# Side-chain replacements in a minibinder against a bacterial pirin-related protein

The starting design was an 83-residue minibinder that lay with its second helix across a bacterial pirin-related protein.

Target sequence: MSLVLRPAAARGHANHGWLDSRHTFSFADYFDPAQMGFRALRVINDDIVRPGTGFGMHGHRDMEIVSYVVAGELTHTDTTGSTGVLRRGDVQYMNAGTGIRHSEVNASVSEDVRLLQIWILPPRPGLPPSYRQETVSDADKHNGLALIAGPEGSGAALVTYRDVRVYAALLEAGRALTHPLNPGRGVWIQVVDGHLAVNGVALESGDGAAIESEETIRITAPDRAEFLLFDLD

Starting binder sequence: MKKYKLKFPDGNILSFDKEDFEKFKEFMLKNVFDLDDVIVTEDDEIIFKFGDEEITLKSNSPTAYILMSVAGEYAYMYGVKFE

Predicted starting complex, target first:
Amino acid sequence: MSLVLRPAAARGHANHGWLDSRHTFSFADYFDPAQMGFRALRVINDDIVRPGTGFGMHGHRDMEIVSYVVAGELTHTDTTGSTGVLRRGDVQYMNAGTGIRHSEVNASVSEDVRLLQIWILPPRPGLPPSYRQETVSDADKHNGLALIAGPEGSGAALVTYRDVRVYAALLEAGRALTHPLNPGRGVWIQVVDGHLAVNGVALESGDGAAIESEETIRITAPDRAEFLLFDLD
Amino acid sequence: MKKYKLKFPDGNILSFDKEDFEKFKEFMLKNVFDLDDVIVTEDDEIIFKFGDEEITLKSNSPTAYILMSVAGEYAYMYGVKFE
């Protein structure tokens, strides 16, 4: 079996009132030594942040962080004085490197924000910090794999140091995609919403799957689905 | 043998003797941005200093989440088991 399922129901779960989070891998007080990550992919947290709350100013070091907004809005502020608002279709990339401080707050008075917070291990410590935000429209993701982040030369607008390619897709019911898996690489598929079949294996909302040692990854959507695909070194 | 305790919100505890605590402290200082010190209270509890602020893992904050994540990494790397 070249596909290893990570069931949504087996994720860590933390509800702190202001934050309701599901941990695909070990994070904070959720620890499972069999679930530390997949290759360089270290964290996938599916977060719901209540109105008027959020992650106050805090620091990161030596991590590449991607935030994918599913619904609502999130306001970013960093120590350079930059601010930005992320809504559905917006993706944030931050390379913490030698160190960066930022906040991420739901400034809405009435609506939750939902996002996937993704941590990717950098190829080495001490990289220069950087931040970038891009919009990936529903049209860009419609029935195809939209490349949202990847290494220099990949064509992605969000440039990573790690040799990882992050794709997003909105797949209508009855549609199919294929993705080649090059030798030595691994793929993680994360279902955001809906249902997929990946090489014949059913995935539901919140499920993840690790795929290695395949030539082709076939993805079908029995129902409309939103998912991320990580192609990792 | 005296044990210093790091208490997690869900009741999990990491315990360290003095030598292991010094290794843990060094690891946390190297891997957590803006962390100024890791100290032990009179009740043998481990807490974290960021400037003038003292933070426990029971704080409901993003900083506490980062601290928990890095401490868990240490426990995994060095075979420290939760009680």

Along this helix, the binder's Pro62, Tyr65, Ile66, Met68, Ser69 and Tyr76 covered a largely aromatic target surface including Trp18, Phe27, Phe31 and Phe55, while binder Glu73 formed a salt bridge with target Arg42. In a binder loop, Phe33 rested against target Gly59, His60 and Arg61, and binder Asp34 paired with target Arg101. No experiments underlie these structures or binding outcomes; all are computed predictions.

Each variant was compared with the reference, the best design up to that point. Residues below belong to the binder unless assigned to the target.

1. Pro9→His/Phe33→Gly/Asn60→Phe/Met68→Val was predicted to impair binding severely. In the reference, Asn60 hydrogen-bonded to target Trp18, Met68 lay against target Ala28 and Asp29, and Pro9 grazed the latter. The variant could not be placed reliably, so its contacts were unknown. Glycine removed the broadly engaged ring of Phe33, a plausible cost, though inseparable from the other replacements.

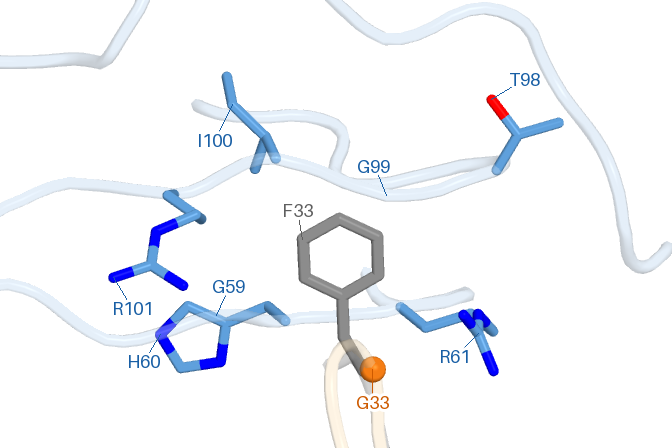
Phe33→Gly overlaid on the reference pose, with the old side chain gray, the replacement orange, and target residues including His60, Arg61 and Arg101 blue. Here and below, any dashes link polar atoms that lie close in one sampled model; some don't hold up in repeat predictions, and the text doesn't count them.

2. Ser61→Leu/Thr63→Tyr was predicted to impair binding. Both original residues made only marginal contact, Ser61 with target Trp18 and Thr63 with target Met57 and His58. Larger side chains may have crowded the start of the helix, but no dependable pose was available to confirm this.

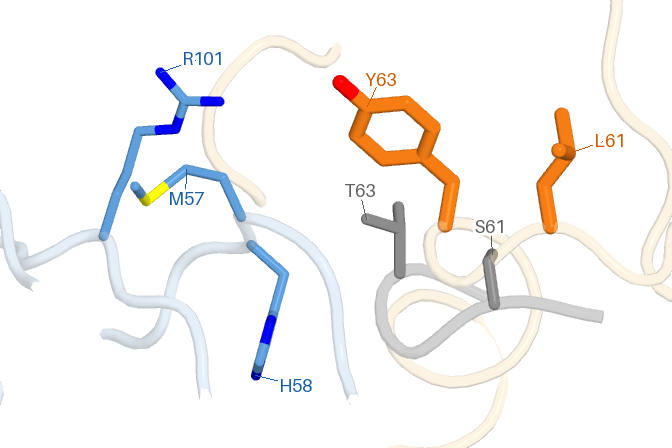
Thr63→Tyr and Ser61→Leu with target Met57, His58 and Arg101.

3. For Pro62→Leu/Tyr65→Met/Met68→Tyr/Ser69→Glu, a large loss of binding was predicted. Pro62 had nestled against target Trp18, Phe55 and His58, and Tyr65 against target His16, Leu19, Phe27 and Ala28. The new arrangement was uncertain. Losing the ring at 65 and introducing a charge at 69, beside target Phe27, could each have suited this nonpolar surface poorly.

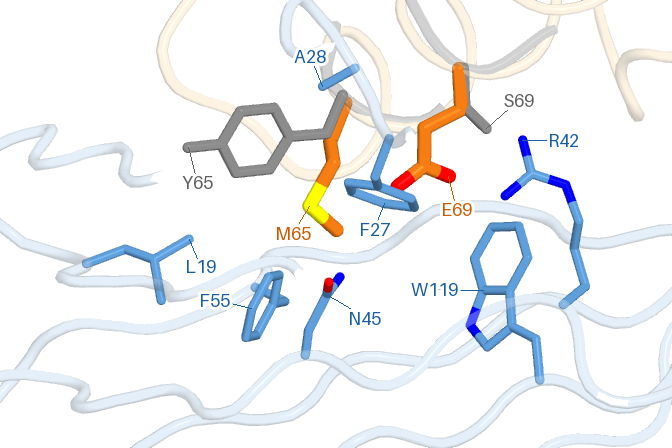
Tyr65→Met and Ser69→Glu overlaid on the reference pose, with target Leu19, Phe27 and Phe55.

4. Predicted binding was impaired by Phe33→Lys/Asn60→Asp/Ile66→Asn/Met68→Gln. Hydrophobic side chains became polar or charged, including Ile66, which had leaned on target His58 and His60. Polar groups are costly to bury without partners, which may explain the result, although the model settled on no clear placement.

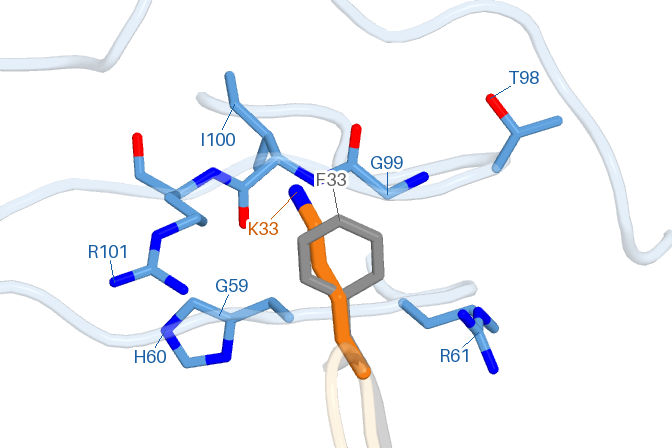
Phe33→Lys overlaid on the reference pose, with target His60, Arg61 and Arg101.

5. Gly72→Phe was predicted to improve binding greatly, and this variant became the reference. Glycine had scarcely reached target Phe31, whereas the new ring met target Ser26, Phe27, Ala28, Phe31 and Met36, apparently filling a vacant hydrophobic space. Elsewhere, Phe8 and the similarly placed Asp10 drew away from target Asp29, separating two negative charges, and Tyr76 lost contact with target Phe31.

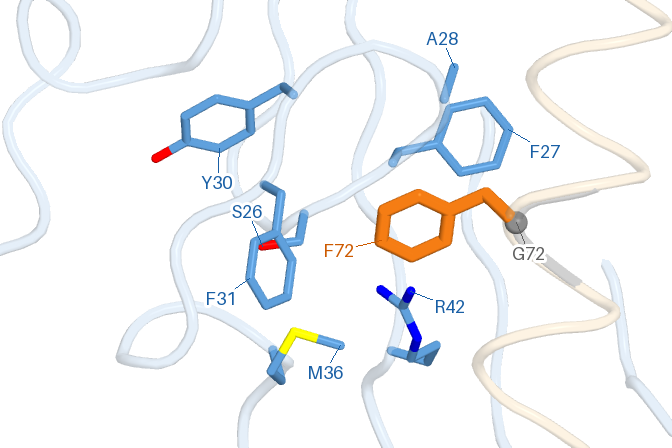
Gly72→Phe with target Phe27, Phe31 and Met36, the earlier binder overlaid on the new pose.

6. Glu73→Leu/Tyr76→Phe was predicted to impair binding sharply. In the new reference, Glu73 lay against target Trp119, and Tyr76 against target Met36 and Arg42. No trustworthy pose emerged for the variant. Removing both a carboxylate and a hydroxyl may have left the target's arginine without suitable polar neighbours.

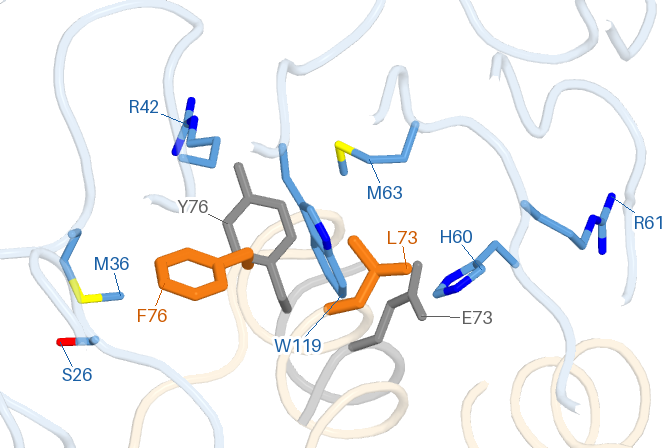
Glu73→Leu and Tyr76→Phe with target Met36, Arg42 and Trp119.

7. With Asn12→Glu/Phe33→Glu/Asn60→Asp/Phe72→Glu, predicted binding fell steeply. Every replacement added negative charge, and two removed rings, those of Phe33, now against target Met57, and Phe72. The variant's position was unresolved, but a carboxylate at 72 would be expected to fare badly between target Phe27, Phe31 and Met36.

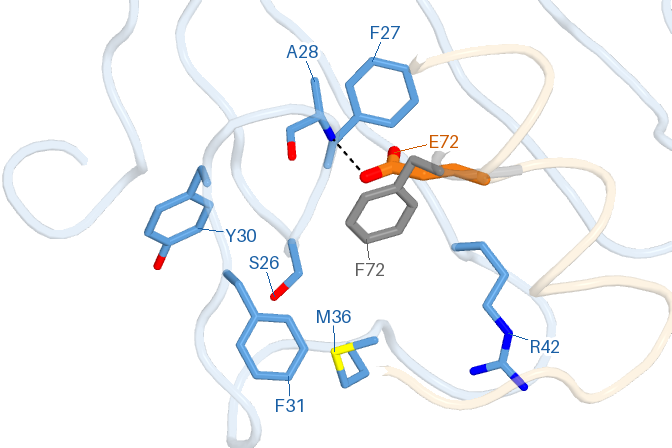
Phe72→Glu with target Phe27, Phe31 and Met36.

8. Asn12→Tyr/Ser61→Ile/Pro62→Thr/Ser69→Leu was predicted to impair binding greatly. Asn12 and Ser61 had been peripheral, while Pro62 sat against target Trp18 and Ser69 against target Phe27. Leucine may have been too large at 69, or threonine a poor substitute for the rigid proline ring; without a reliable pose, neither idea could be checked.

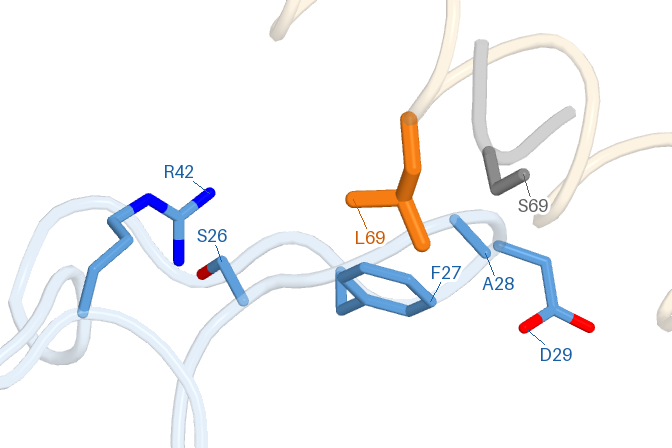
Ser69→Leu overlaid on the reference pose, with target Ser26, Phe27 and Ala28.

9. Asn12→Tyr/Lys30→Tyr/Ser69→Met/Tyr76→Trp brought a severe predicted impairment of binding. Replacing Lys30 removed a positive charge near target Arg61, but any benefit was outweighed. The complex could not be modelled with confidence. Added bulk at 69 and 76, where the helix already met the target, was one possible cause.

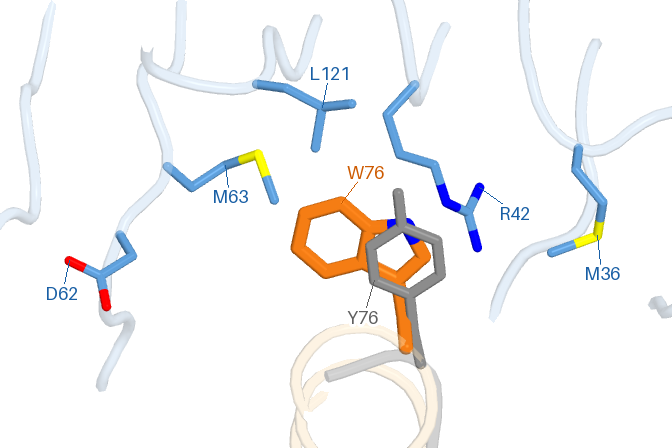
Tyr76→Trp with target Met36, Arg42 and Met63.

10. Asn60→Arg was predicted to leave binding essentially unchanged, and the reference was kept. Asparagine had both touched and hydrogen-bonded to target His16. Arginine gave up these contacts but retained a backbone hydrogen bond to target Trp18, suggesting that the side chain contributed little.

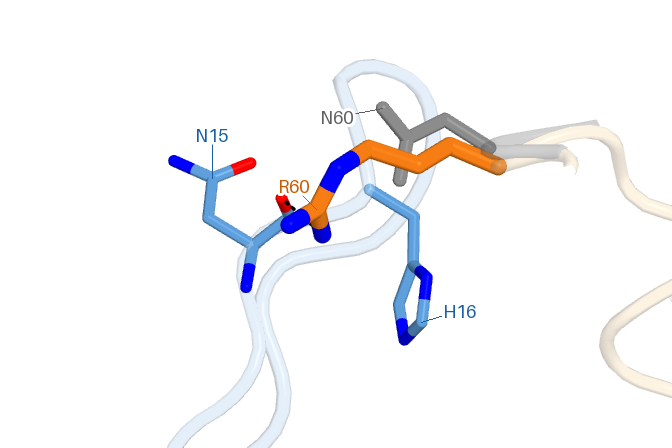
Asn60→Arg with target Asn15 and His16.

11. Asn60→Leu made no appreciable difference to predicted binding and was not retained. Leucine rested on target His16 without hydrogen-bonding to it, the backbone bond to target Trp18 persisted, and Phe8 regained contact with target Asp29. This loop position thus appeared to accept polar, basic and aliphatic side chains.

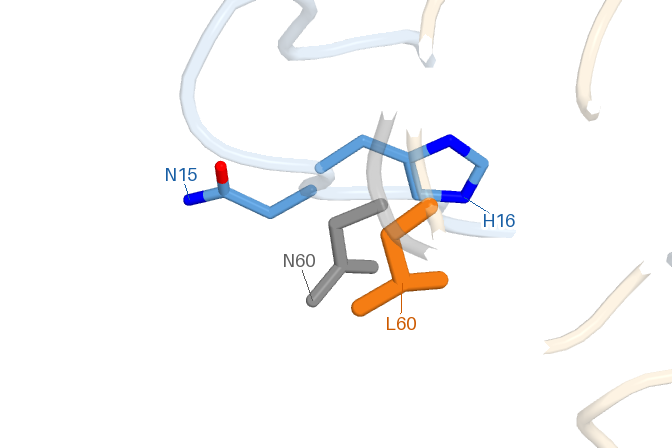
Asn60→Leu with target Asn15 and His16.

12. Asp10→Asn/Phe50→Gln was predicted to improve binding, and both replacements entered the reference. Asp10 had only brushed target Asp29, Tyr30 and Phe31. Asn10 settled against target Asp29 and hydrogen-bonded to its backbone, probably because a neutral amide can approach an acidic residue without repulsion. Position 50 had no persistent target contact before or after, making Asn10 the likelier contributor, although neither replacement was tested alone.

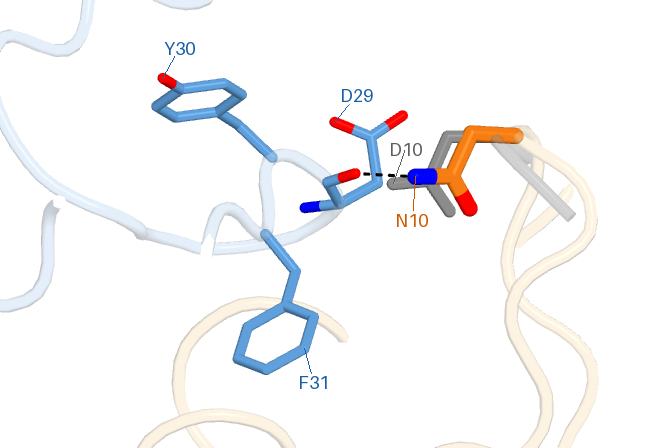
Asp10→Asn with target Asp29, Tyr30 and Phe31.

13. Asn10→Thr/Pro62→Val/Phe72→Thr/Tyr76→Ile was predicted to impair binding strongly. Thr10 and Val62 preserved their predecessors' contacts. Thr72 touched target Phe27 and hydrogen-bonded to the backbone of target Ala28, but no longer covered target Phe31 or Met36. Ile76 kept target Arg42 while exchanging target Met36 for Trp119. Elsewhere, Tyr65 lost target Phe27 and Ile66 lost target Phe55. New contacts, including a hydrogen bond from Glu73 to target His60, seemingly could not repay the lost hydrophobic packing.

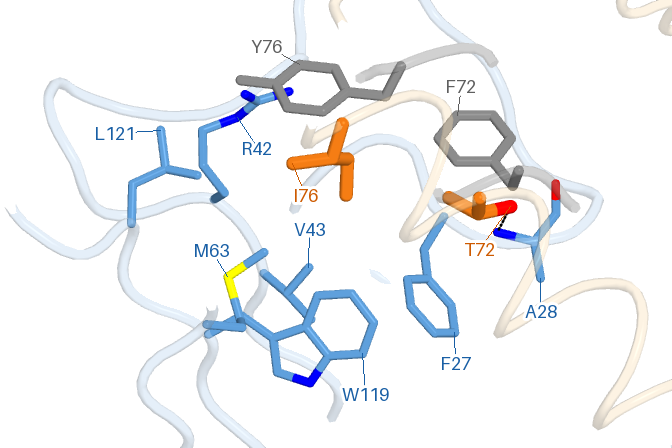
Phe72→Thr and Tyr76→Ile with target Phe27, Ala28, Arg42 and Trp119.

14. Phe72→Gly was predicted to impair binding. The ring's broad contact dwindled to a glancing one with target Ala28. Tyr76 regained target Phe31, but Phe8 parted from target Ala28, Ile66 from target Phe55, and Asn31 from its backbone hydrogen bond with target Gly59. This single reversal agreed with variant 5 on the value of the ring in this setting.

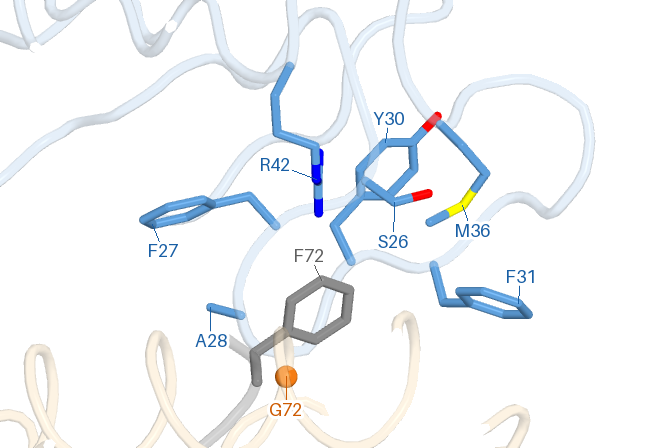
Phe72→Gly with target Phe27, Ala28, Phe31 and Met36.

15. Asn31→His/Ser61→Met/Tyr65→Trp/Phe72→Gly was predicted to improve binding, and all four replacements were carried forward. Trp65 kept the tyrosine's contacts with target His16, Trp18, Leu19, Phe27 and Phe55 and added target Ala28. His31 lost the backbone bond to target Gly59, Met61 made no lasting contact, and Gly72 only skimmed target Phe31 and Met36. The binder also shifted: Phe33 moved from target Met57 to Gly59 and His60, while Lys30 gained a backbone hydrogen bond to target Arg61 and Asn60 lost its own to target Trp18. Since Phe72→Gly alone was unfavorable, the other replacements together evidently more than compensated. The larger indole at 65 offered a plausible explanation, but its effect was not isolated.

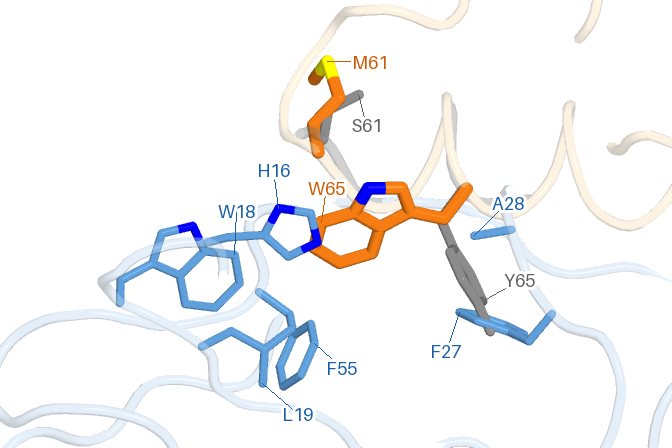
Tyr65→Trp and Ser61→Met with target His16, Trp18, Phe27 and Phe55, the earlier binder overlaid on the new pose.

Variant 15 was the best design overall, with a confidently modelled interface and predicted binding far better than that of the start. Its net replacements were Asp10→Asn/Asn31→His/Phe50→Gln/Ser61→Met/Tyr65→Trp.

Final binder sequence: MKKYKLKFPNGNILSFDKEDFEKFKEFMLKHVFDLDDVIVTEDDEIIFKQGDEEITLKSNMPTAWILMSVAGEYAYMYGVKFE

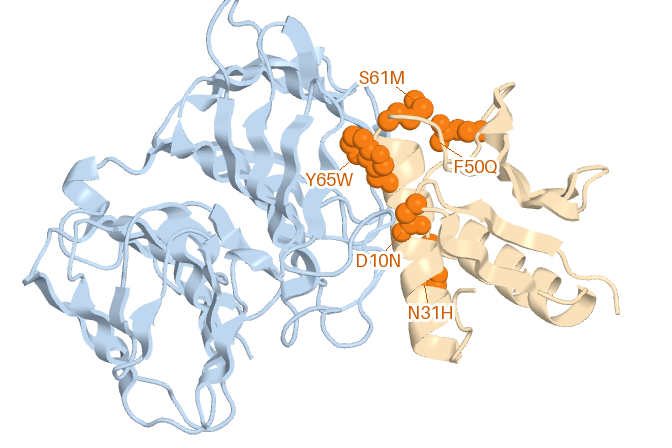
The final complex, with the target pale blue, the binder pale orange, and side chains that differ from the start as orange spheres.

Against this target, the predictions favored a helix presenting a large aromatic residue at 65 to the patch around target Trp18, Phe27 and Phe55, supported by nonpolar Pro62, Ile66 and Met68, a small serine at 69, and Tyr76 beside target Met36. Phenylalanine was preferred to glycine at 72 alongside Tyr65, but the best design did without it, and its combination with Trp65 was untested. Around this core, the favored design placed Phe33 against target Gly59 to Arg61, a neutral amide at 10 beside target Asp29, and acidic residues at 34 and 73 opposite target Arg101 and Arg42, respectively. Position 60 tolerated arginine and leucine.

The predictions disfavored variants that removed the ring at 33 or 65, replaced Pro62, Glu73 or Tyr76, enlarged Ser69, or put a polar or acidic side chain at 72. Those replacements were all made in combination with others, so their individual costs remained uncertain.